# Reshaping a nanobody against an S24 family peptidase

The starting design was a 118-residue nanobody modelled against an S24 family peptidase from Gammaproteobacteria.

Target sequence: MPILSYVQAGQWREMCEQATAFDGSLEYVAAGVSVGSCAFGLWVRGNSMEPDFKEGDLLIVDPDEAPKAGDFVIAKNGSEEATFKKYRSRGEYDDGRPRFELVPLNDDHETLSTDQTHIAIIGVVVEHRRILKRG

Starting nanobody: QVQLVESGGGLVRPGGSLRLSCAASGSISSFYAMGWYRQAPGKQRELVARINVFGKINYADSVKGRFTISRDNAKNAVYLQMNSLKPEDTAVYYCNAIGLRDIDIIYWGQGTQVTVSS

Modelled complex:
Amino acid sequence: MPILSYVQAGQWREMCEQATAFDGSLEYVAAGVSVGSCAFGLWVRGNSMEPDFKEGDLLIVDPDEAPKAGDFVIAKNGSEEATFKKYRSRGEYDDGRPRFELVPLNDDHETLSTDQTHIAIIGVVVEHRRILKRG
Amino acid sequence: QVQLVESGGGLVRPGGSLRLSCAASGSISSFYAMGWYRQAPGKQRELVARINVFGKINYADSVKGRFTISRDNAKNAVYLQMNSLKPEDTAVYYCNAIGLRDIDIIYWGQGTQVTVSS
């Protein structure tokens, strides 16, 4: 599966569904678990998910995995770039749509709610790798 | 594009049974939830049953114990077994689905008529 930038991740659903390639060469990685055909890799960026996730860690993300309480997700909330947050379930609206929040693990960052903004889930993080030694 | 296609409606006597089917077509991804709503003439559309991807089921009180919802994730299909049908169950039944990747998007079928009469 390809390793994407956060901008590329924000576009990935359309690109994968249309079999459209991004420009240039992509770095590829194998998943350690079974994943759907649109799964992708993502390097953790910034400190919003510390201490559990550190910049330079690798995430494997599956768009076909259903989010549930306590999962970690890649999402989009109106920005061109995706964001990496914890999924906190707040149940379901009356029409059955899930109600949820995107929660940073670092207290210095803002929580977003489906009650206040539209949030698209790009995928669920299914694997986290800490890379201890790199070339 | 996702399209939901219902089948299995028809005319049945009180106390009878019907099985409704709904299948998704087009560009197929998994759904977070699938279900059934119904609308009788002059009334508002109401939830009948919904099942989410985790197996959580909601029934309307008026159908509980008589109707059973089930789902085939591999086929992106949902079914409604309707037993002990009453004239009050007469309505157009609409299939409904919530996208998994488009979790704030609700899809609707065109509906199938169920008529319960002597």

Residues are numbered sequentially along each chain, not by an antibody scheme. All structures and outcomes here are computed predictions, and real binding may differ.

The nanobody engaged the target with all three of its binding loops, or CDRs. Y32 in CDR1 joined N52 and K56 in CDR2 around target E92, while binder V53 and F54 rested on the target loop carrying A66. CDR3 stretched across the site, with R101 forming salt bridges to target E17 and D64, and I98, I103 and I106 lying along the target segment from D95 to F100.

## Round 1: A33S+G99D+R101Y

A33S+G99D+R101Y left predicted affinity about the same, so the starting design remained the current lead. In CDR3, Y101 traded the arginine's salt bridges for hydrogen bonds to the backbone of target P63 and I121, perhaps an even exchange. Binder positions 33 and 99 had no lasting contact before or after.

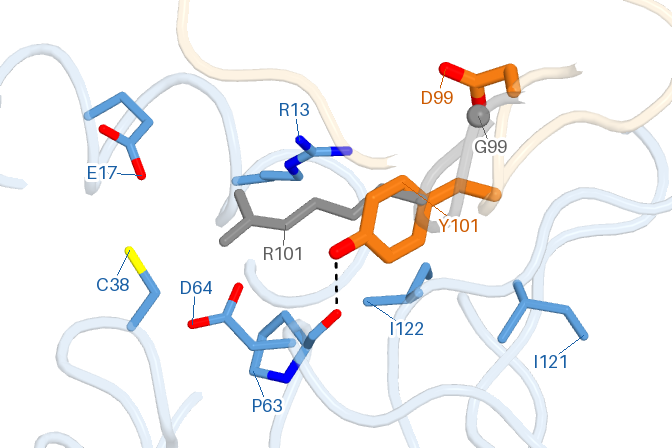
R101Y and G99D near target R13, P63 and I121, with old side chains gray, new ones orange and target residues blue. Dashes in these pictures mark polar contacts in a single prediction; some don't hold up in repeat predictions, and the text doesn't count them.

## Round 2: I103S

With I103S, computed binding went up, giving a new lead. The CDR3 isoleucine had touched target P98 and F100; the smaller serine kept only P98, while neighboring binder D102 settled against target A120. The benefit may have come from letting the loop reseat.

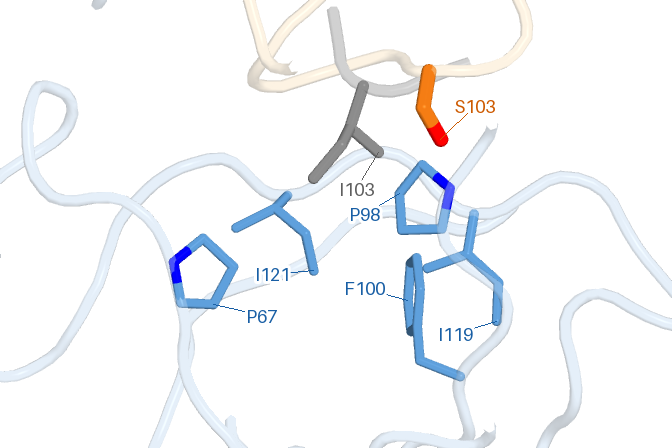
I103S beside target P98 and F100.

## Round 3: R50Q+R101K+D104L

R50Q+R101K+D104L ranked far lower. In the current lead, R101 now paired its backbone with that of target I121, and lysine preserved this. However, Q50 in CDR2 lost the packing against target D95 and G96, and L104 in CDR3 lost a salt bridge to target R97 and a hydrogen bond to H118. Either loss could have contributed.

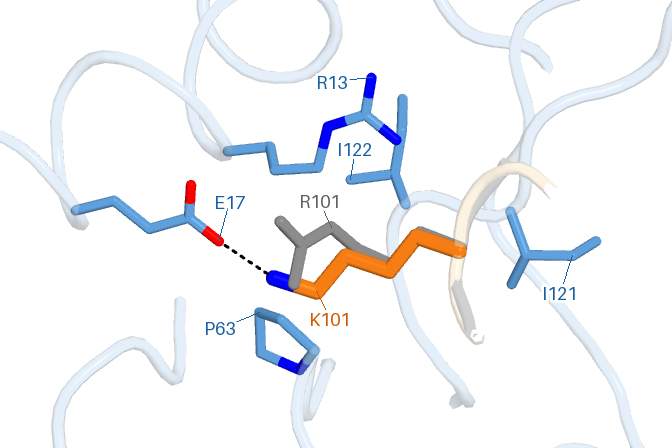
R101K among target R13, P63 and I121.

## Round 4: Y32Q

Y32Q alone caused a large predicted loss. The CDR1 tyrosine had hydrogen-bonded to target E92 and lain against both E92 and P98. With glutamine, the nanobody could not be placed reliably, so its new contacts are unknown. A flexible amide was probably a poor substitute for a flat ring against proline.

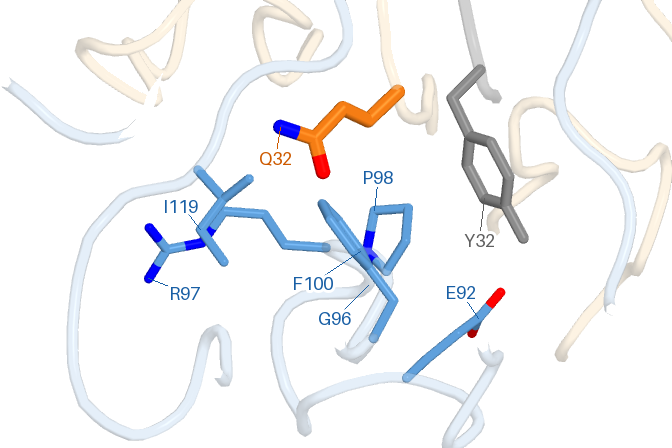
Y32Q with target E92 and P98.

## Round 5: Y32F+F54I

Predicted affinity decreased sharply with Y32F+F54I. Binder F32 kept the ring packing but lacked the hydroxyl that had bonded to target E92. In CDR2, I54 lost the hold that phenylalanine had on target A66 and K68, possibly because it was shorter. The costs of the two changes could not be separated.

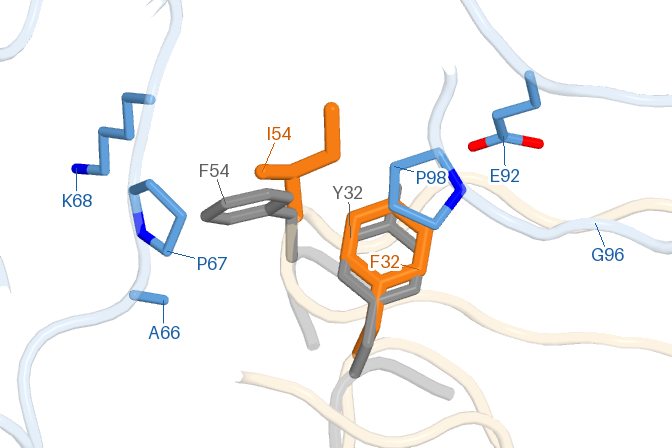
Y32F and F54I near target A66, K68, E92 and P98.

## Round 6: S27L+N52Y+S103H

S27L+N52Y+S103H ranked lower. Binder Y52 replaced a hydrogen bond to target E92 with packing on E92 and G96. H103 reached target F100 and the I119 backbone, but binder D102 lost target H118 and A120. CDR1 position 27 stayed out of contact. The added bulk apparently did not repay what it displaced.

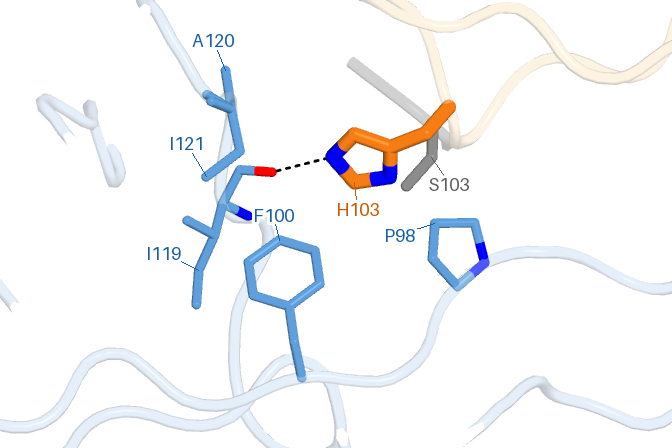
S103H alongside target P98, F100 and I119.

## Round 7: I28H+R101Y+S103D

Computed binding went down steeply with I28H+R101Y+S103D. Binder Y101 added hydrogen bonds to target R13 and the backbone of P63 and D64, while CDR1 position 28 still only grazed the surface. D103 left target P98 to bond with H118, and binder D102 slipped off target A120. A run of aspartates at 102 to 104 may have unsettled CDR3.

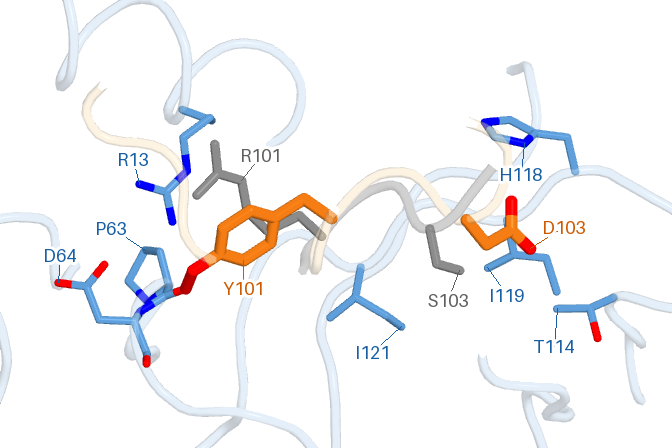
R101Y and S103D with target R13, P63, D64 and H118.

## Round 8: I28D+I106A

I28D+I106A ranked about level with the current lead and was not kept. Binder D28 gained a salt bridge to target R13 but sat near the like charge of E17, and A106 in CDR3 no longer reached target R97. These effects may have cancelled.

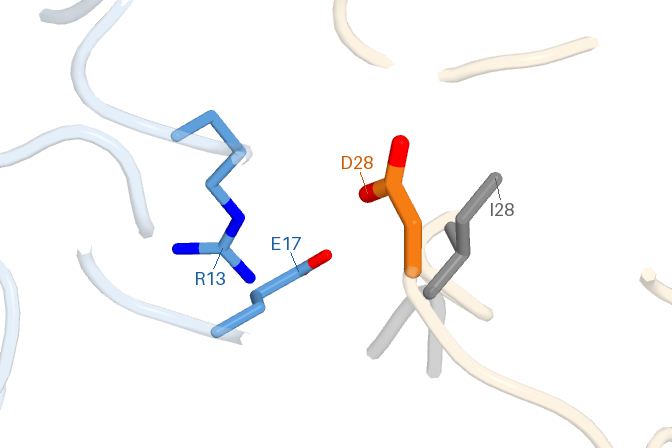
I28D near target R13 and E17.

## Round 9: S27D

S27D made no appreciable difference to computed binding and was set aside. Neither serine nor aspartate at this CDR1 position held a contact with the target, so the new charge seemingly had little to act on.

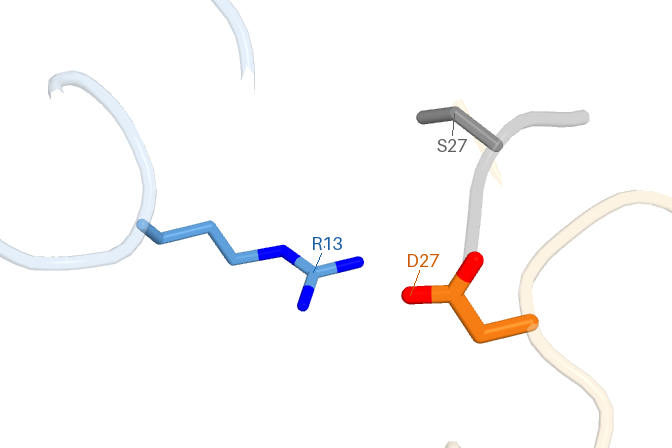
S27D and target R13, with the old binder overlaid on the new pose.

## Round 10: N52Y+D102N

N52Y+D102N brought a predicted loss. Binder Y52 again gave up the hydrogen bond to target E92. In CDR3, N102 let go of target H118 and A120 and merely brushed R13, while binder D104 lost its salt bridge to target R97. Both designs carrying N52Y ranked lower, although neither tested it alone.

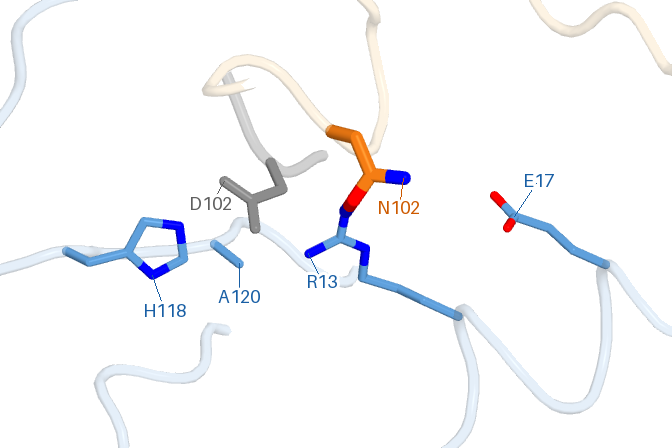
D102N with target R13, H118 and A120.

## Round 11: S29R+G99D+R101L

Predicted affinity increased with S29R+G99D+R101L, and these changes joined I103S in the current lead. Two previously idle binder positions formed salt bridges: R29 in CDR1 with target E17, and D99 in CDR3 with target R13. L101 kept the backbone pairing with target I121, added packing on P63 and removed a positive charge beside R13.

Better charge matching with these helical target residues is a plausible explanation, though binder R29 itself lay near R13. G99D had found no partner in round 1, so its role seemed to depend on its surroundings.

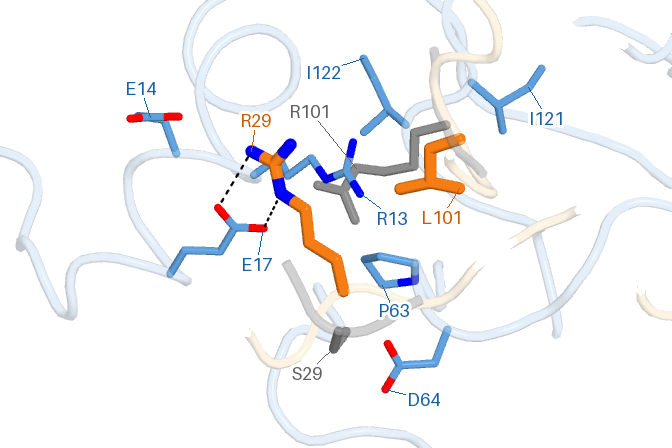
R101L and S29R among target R13, E17, P63 and I121.

## Round 12: Y32H+S103Y

Y32H+S103Y ranked higher and became the current lead. Binder Y103 extended the serine's contacts with target R97 and P98 to F100 and I121, a largely nonpolar patch suited to an aromatic ring. H32 kept a ring on target P98, although both it and binder N52 went without the earlier hydrogen bonds to target E92. Binder R29 also reached target D64 and the P63 backbone. Broader packing may have outweighed the lost bonds, but neither change was tested alone.

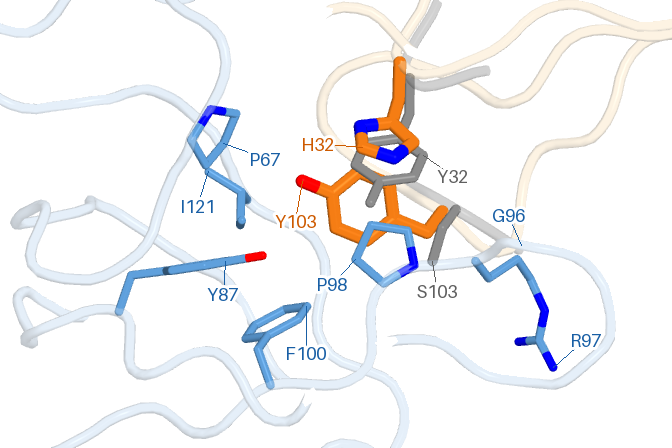
S103Y and Y32H beside target R97, P98, F100 and I121.

## Round 13: D99E+I106E+Y107S

A large predicted loss followed D99E+I106E+Y107S, all in CDR3. E99 kept the salt bridge to target R13, E106 swapped packing on target R97 for a salt bridge, and S107 lost a faint touch on R13. Those contacts hardly explain the drop. The cost may have lain in CDR1, where I28 left target E17 and R29 left target P63 and D64.

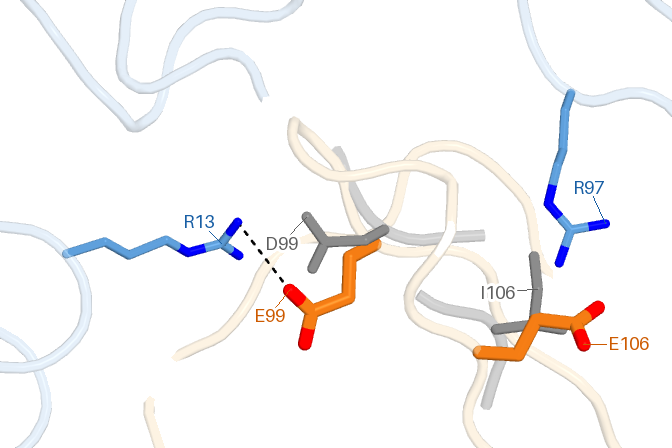
D99E and I106E with target R13 and R97.

## Round 14: D99A+D104N+I106W

With D99A+D104N+I106W, computed binding went down. Removing these CDR3 charges ended the salt bridges to target R13 and R97, although N104 hydrogen-bonded to R97 and H118. The larger W106 spread from target R97 onto D95, apparently without making up the difference.

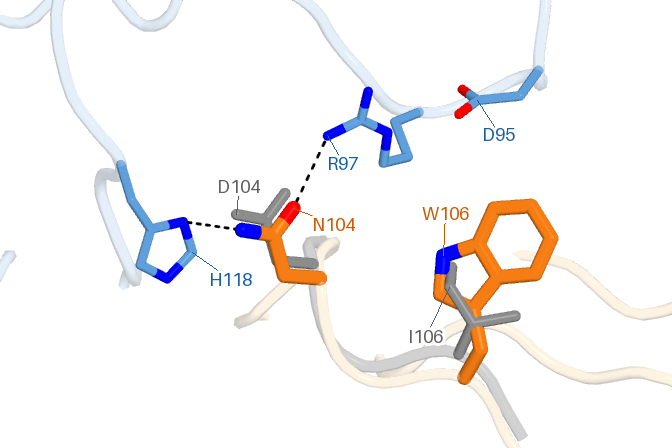
D104N and I106W near target D95, R97 and H118.

## Round 15: I28M+R29Y+D99T

I28M+R29Y+D99T ranked far below the current lead. Binder M28 came away from target E17, and Y29 leaned on E17 without the arginine's salt bridges to it and D64. T99 lost target R13, and binder Y103 lost target I121. The result was consistent with the charge pairs mattering, without isolating any of them.

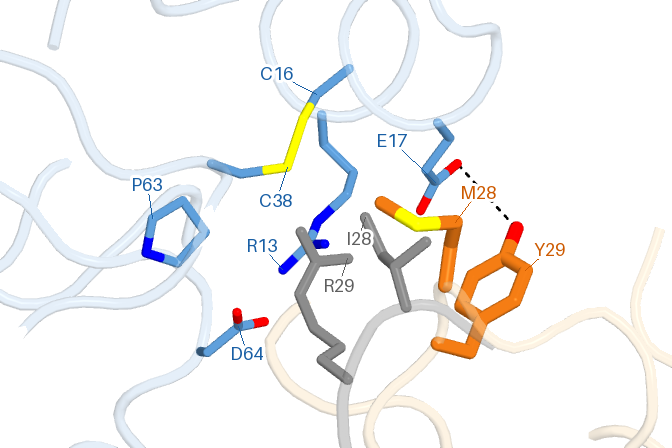
R29Y and I28M beside target R13, E17 and D64.

## Round 16: D104Q

Predicted affinity held steady with D104Q, and the current lead kept its aspartate. Glutamine stayed against target H118 but gave up the salt bridge to target R97. That bridge therefore looked dispensable, which suggests that other changes drove the loss in round 14.

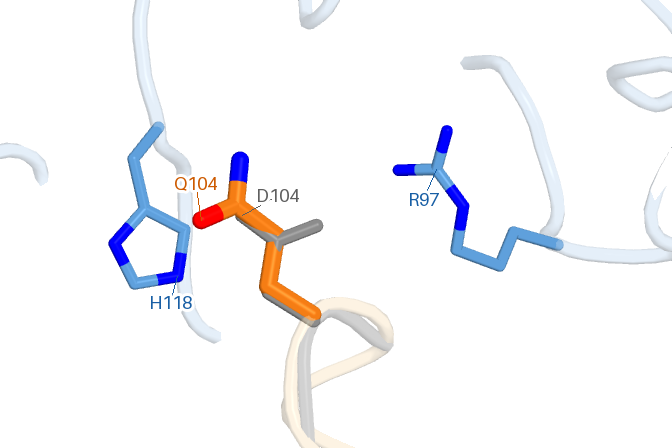
D104Q next to target R97 and H118.

## Round 17: I28N+N52D+Y103Q

I28N+N52D+Y103Q decreased predicted affinity. Binder N28 lost the packing on target E17, D52 put a negative charge beside target E92, and Q103 retained only target P98 from the tyrosine's broad footprint. Binder R29 also withdrew from target P63 and D64. Repulsion and reduced packing were both plausible causes.

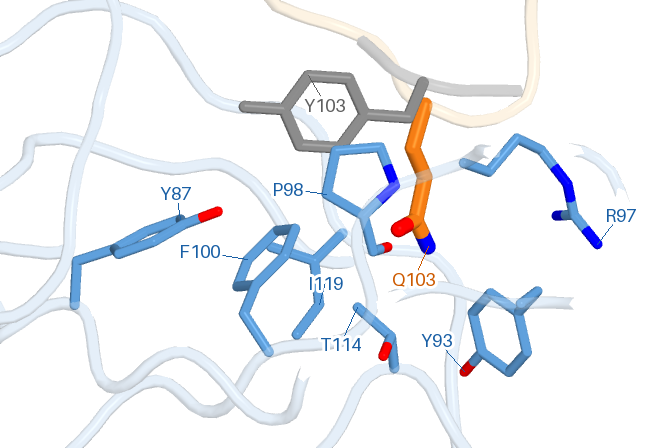
Y103Q with target R97, P98 and F100.

## Round 18: V53I+L101V+I106L

V53I+L101V+I106L sent computed binding far down. Binder I53 still rested on target A66, but the shorter V101 lost target P63 and I122 while keeping its backbone pairing, and L106 lost target R97. Binder I28 and Y103 also shed contacts with target E17 and I121, respectively. All three changes preserved hydrophobic character, so side-chain shape probably mattered.

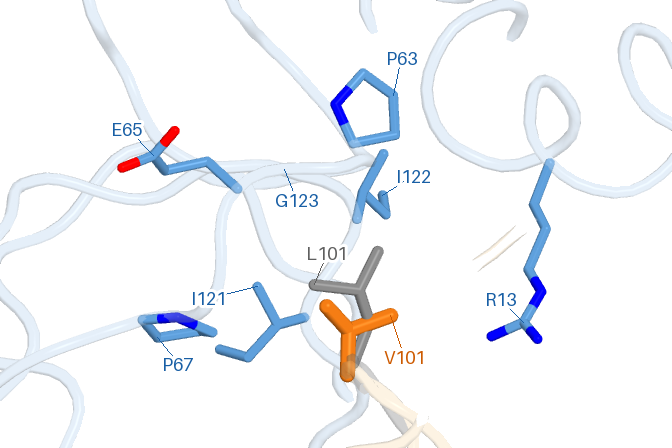
L101V among target P63, P67, I121 and I122.

## The final design

The lead from round 12 was the best overall and ranked far higher than the start. It carried S29R+Y32H+G99D+R101L+I103Y, and its interface was predicted with confidence.

Final nanobody: QVQLVESGGGLVRPGGSLRLSCAASGSIRSFHAMGWYRQAPGKQRELVARINVFGKINYADSVKGRFTISRDNAKNAVYLQMNSLKPEDTAVYYCNAIDLLDYDIIYWGQGTQVTVSS

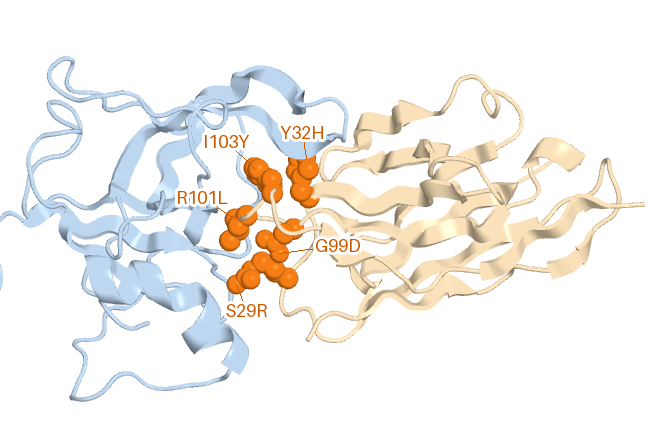
The final complex, with the target pale blue, the binder pale orange and side chains that differ from the start as orange spheres.

## What this target wants from a binder

The predictions favored a CDR3 that paired its backbone with the target strand at I121 and covered the nonpolar surface nearby. In the best design, leucine at binder position 101 fitted against target P63, P67, I121 and I122, and tyrosine at 103 covered target R97, P98, F100 and I121. Size alone was no guide at 103, since serine had outranked isoleucine. Between them, binder D102 held target H118 and A120.

They also favored complementary charges, with binder R29 facing target E17 and D64, and binder D99 facing target R13. A ring at binder position 32 against target P98 appeared important. Binder R50, F54 and I106 were worth retaining, although the evidence came only from combined changes. Position 27 tolerated aspartate, and 104 tolerated glutamine.

The clearest thing to avoid was glutamine at binder position 32. Combined changes also argued against tyrosine or aspartate at 52, valine at 101, aspartate or glutamine at 103, and removing the charges at 29 and 99. A new contact often came with the loss of others, so the predictions favored changes that fitted while leaving the neighboring loops engaged.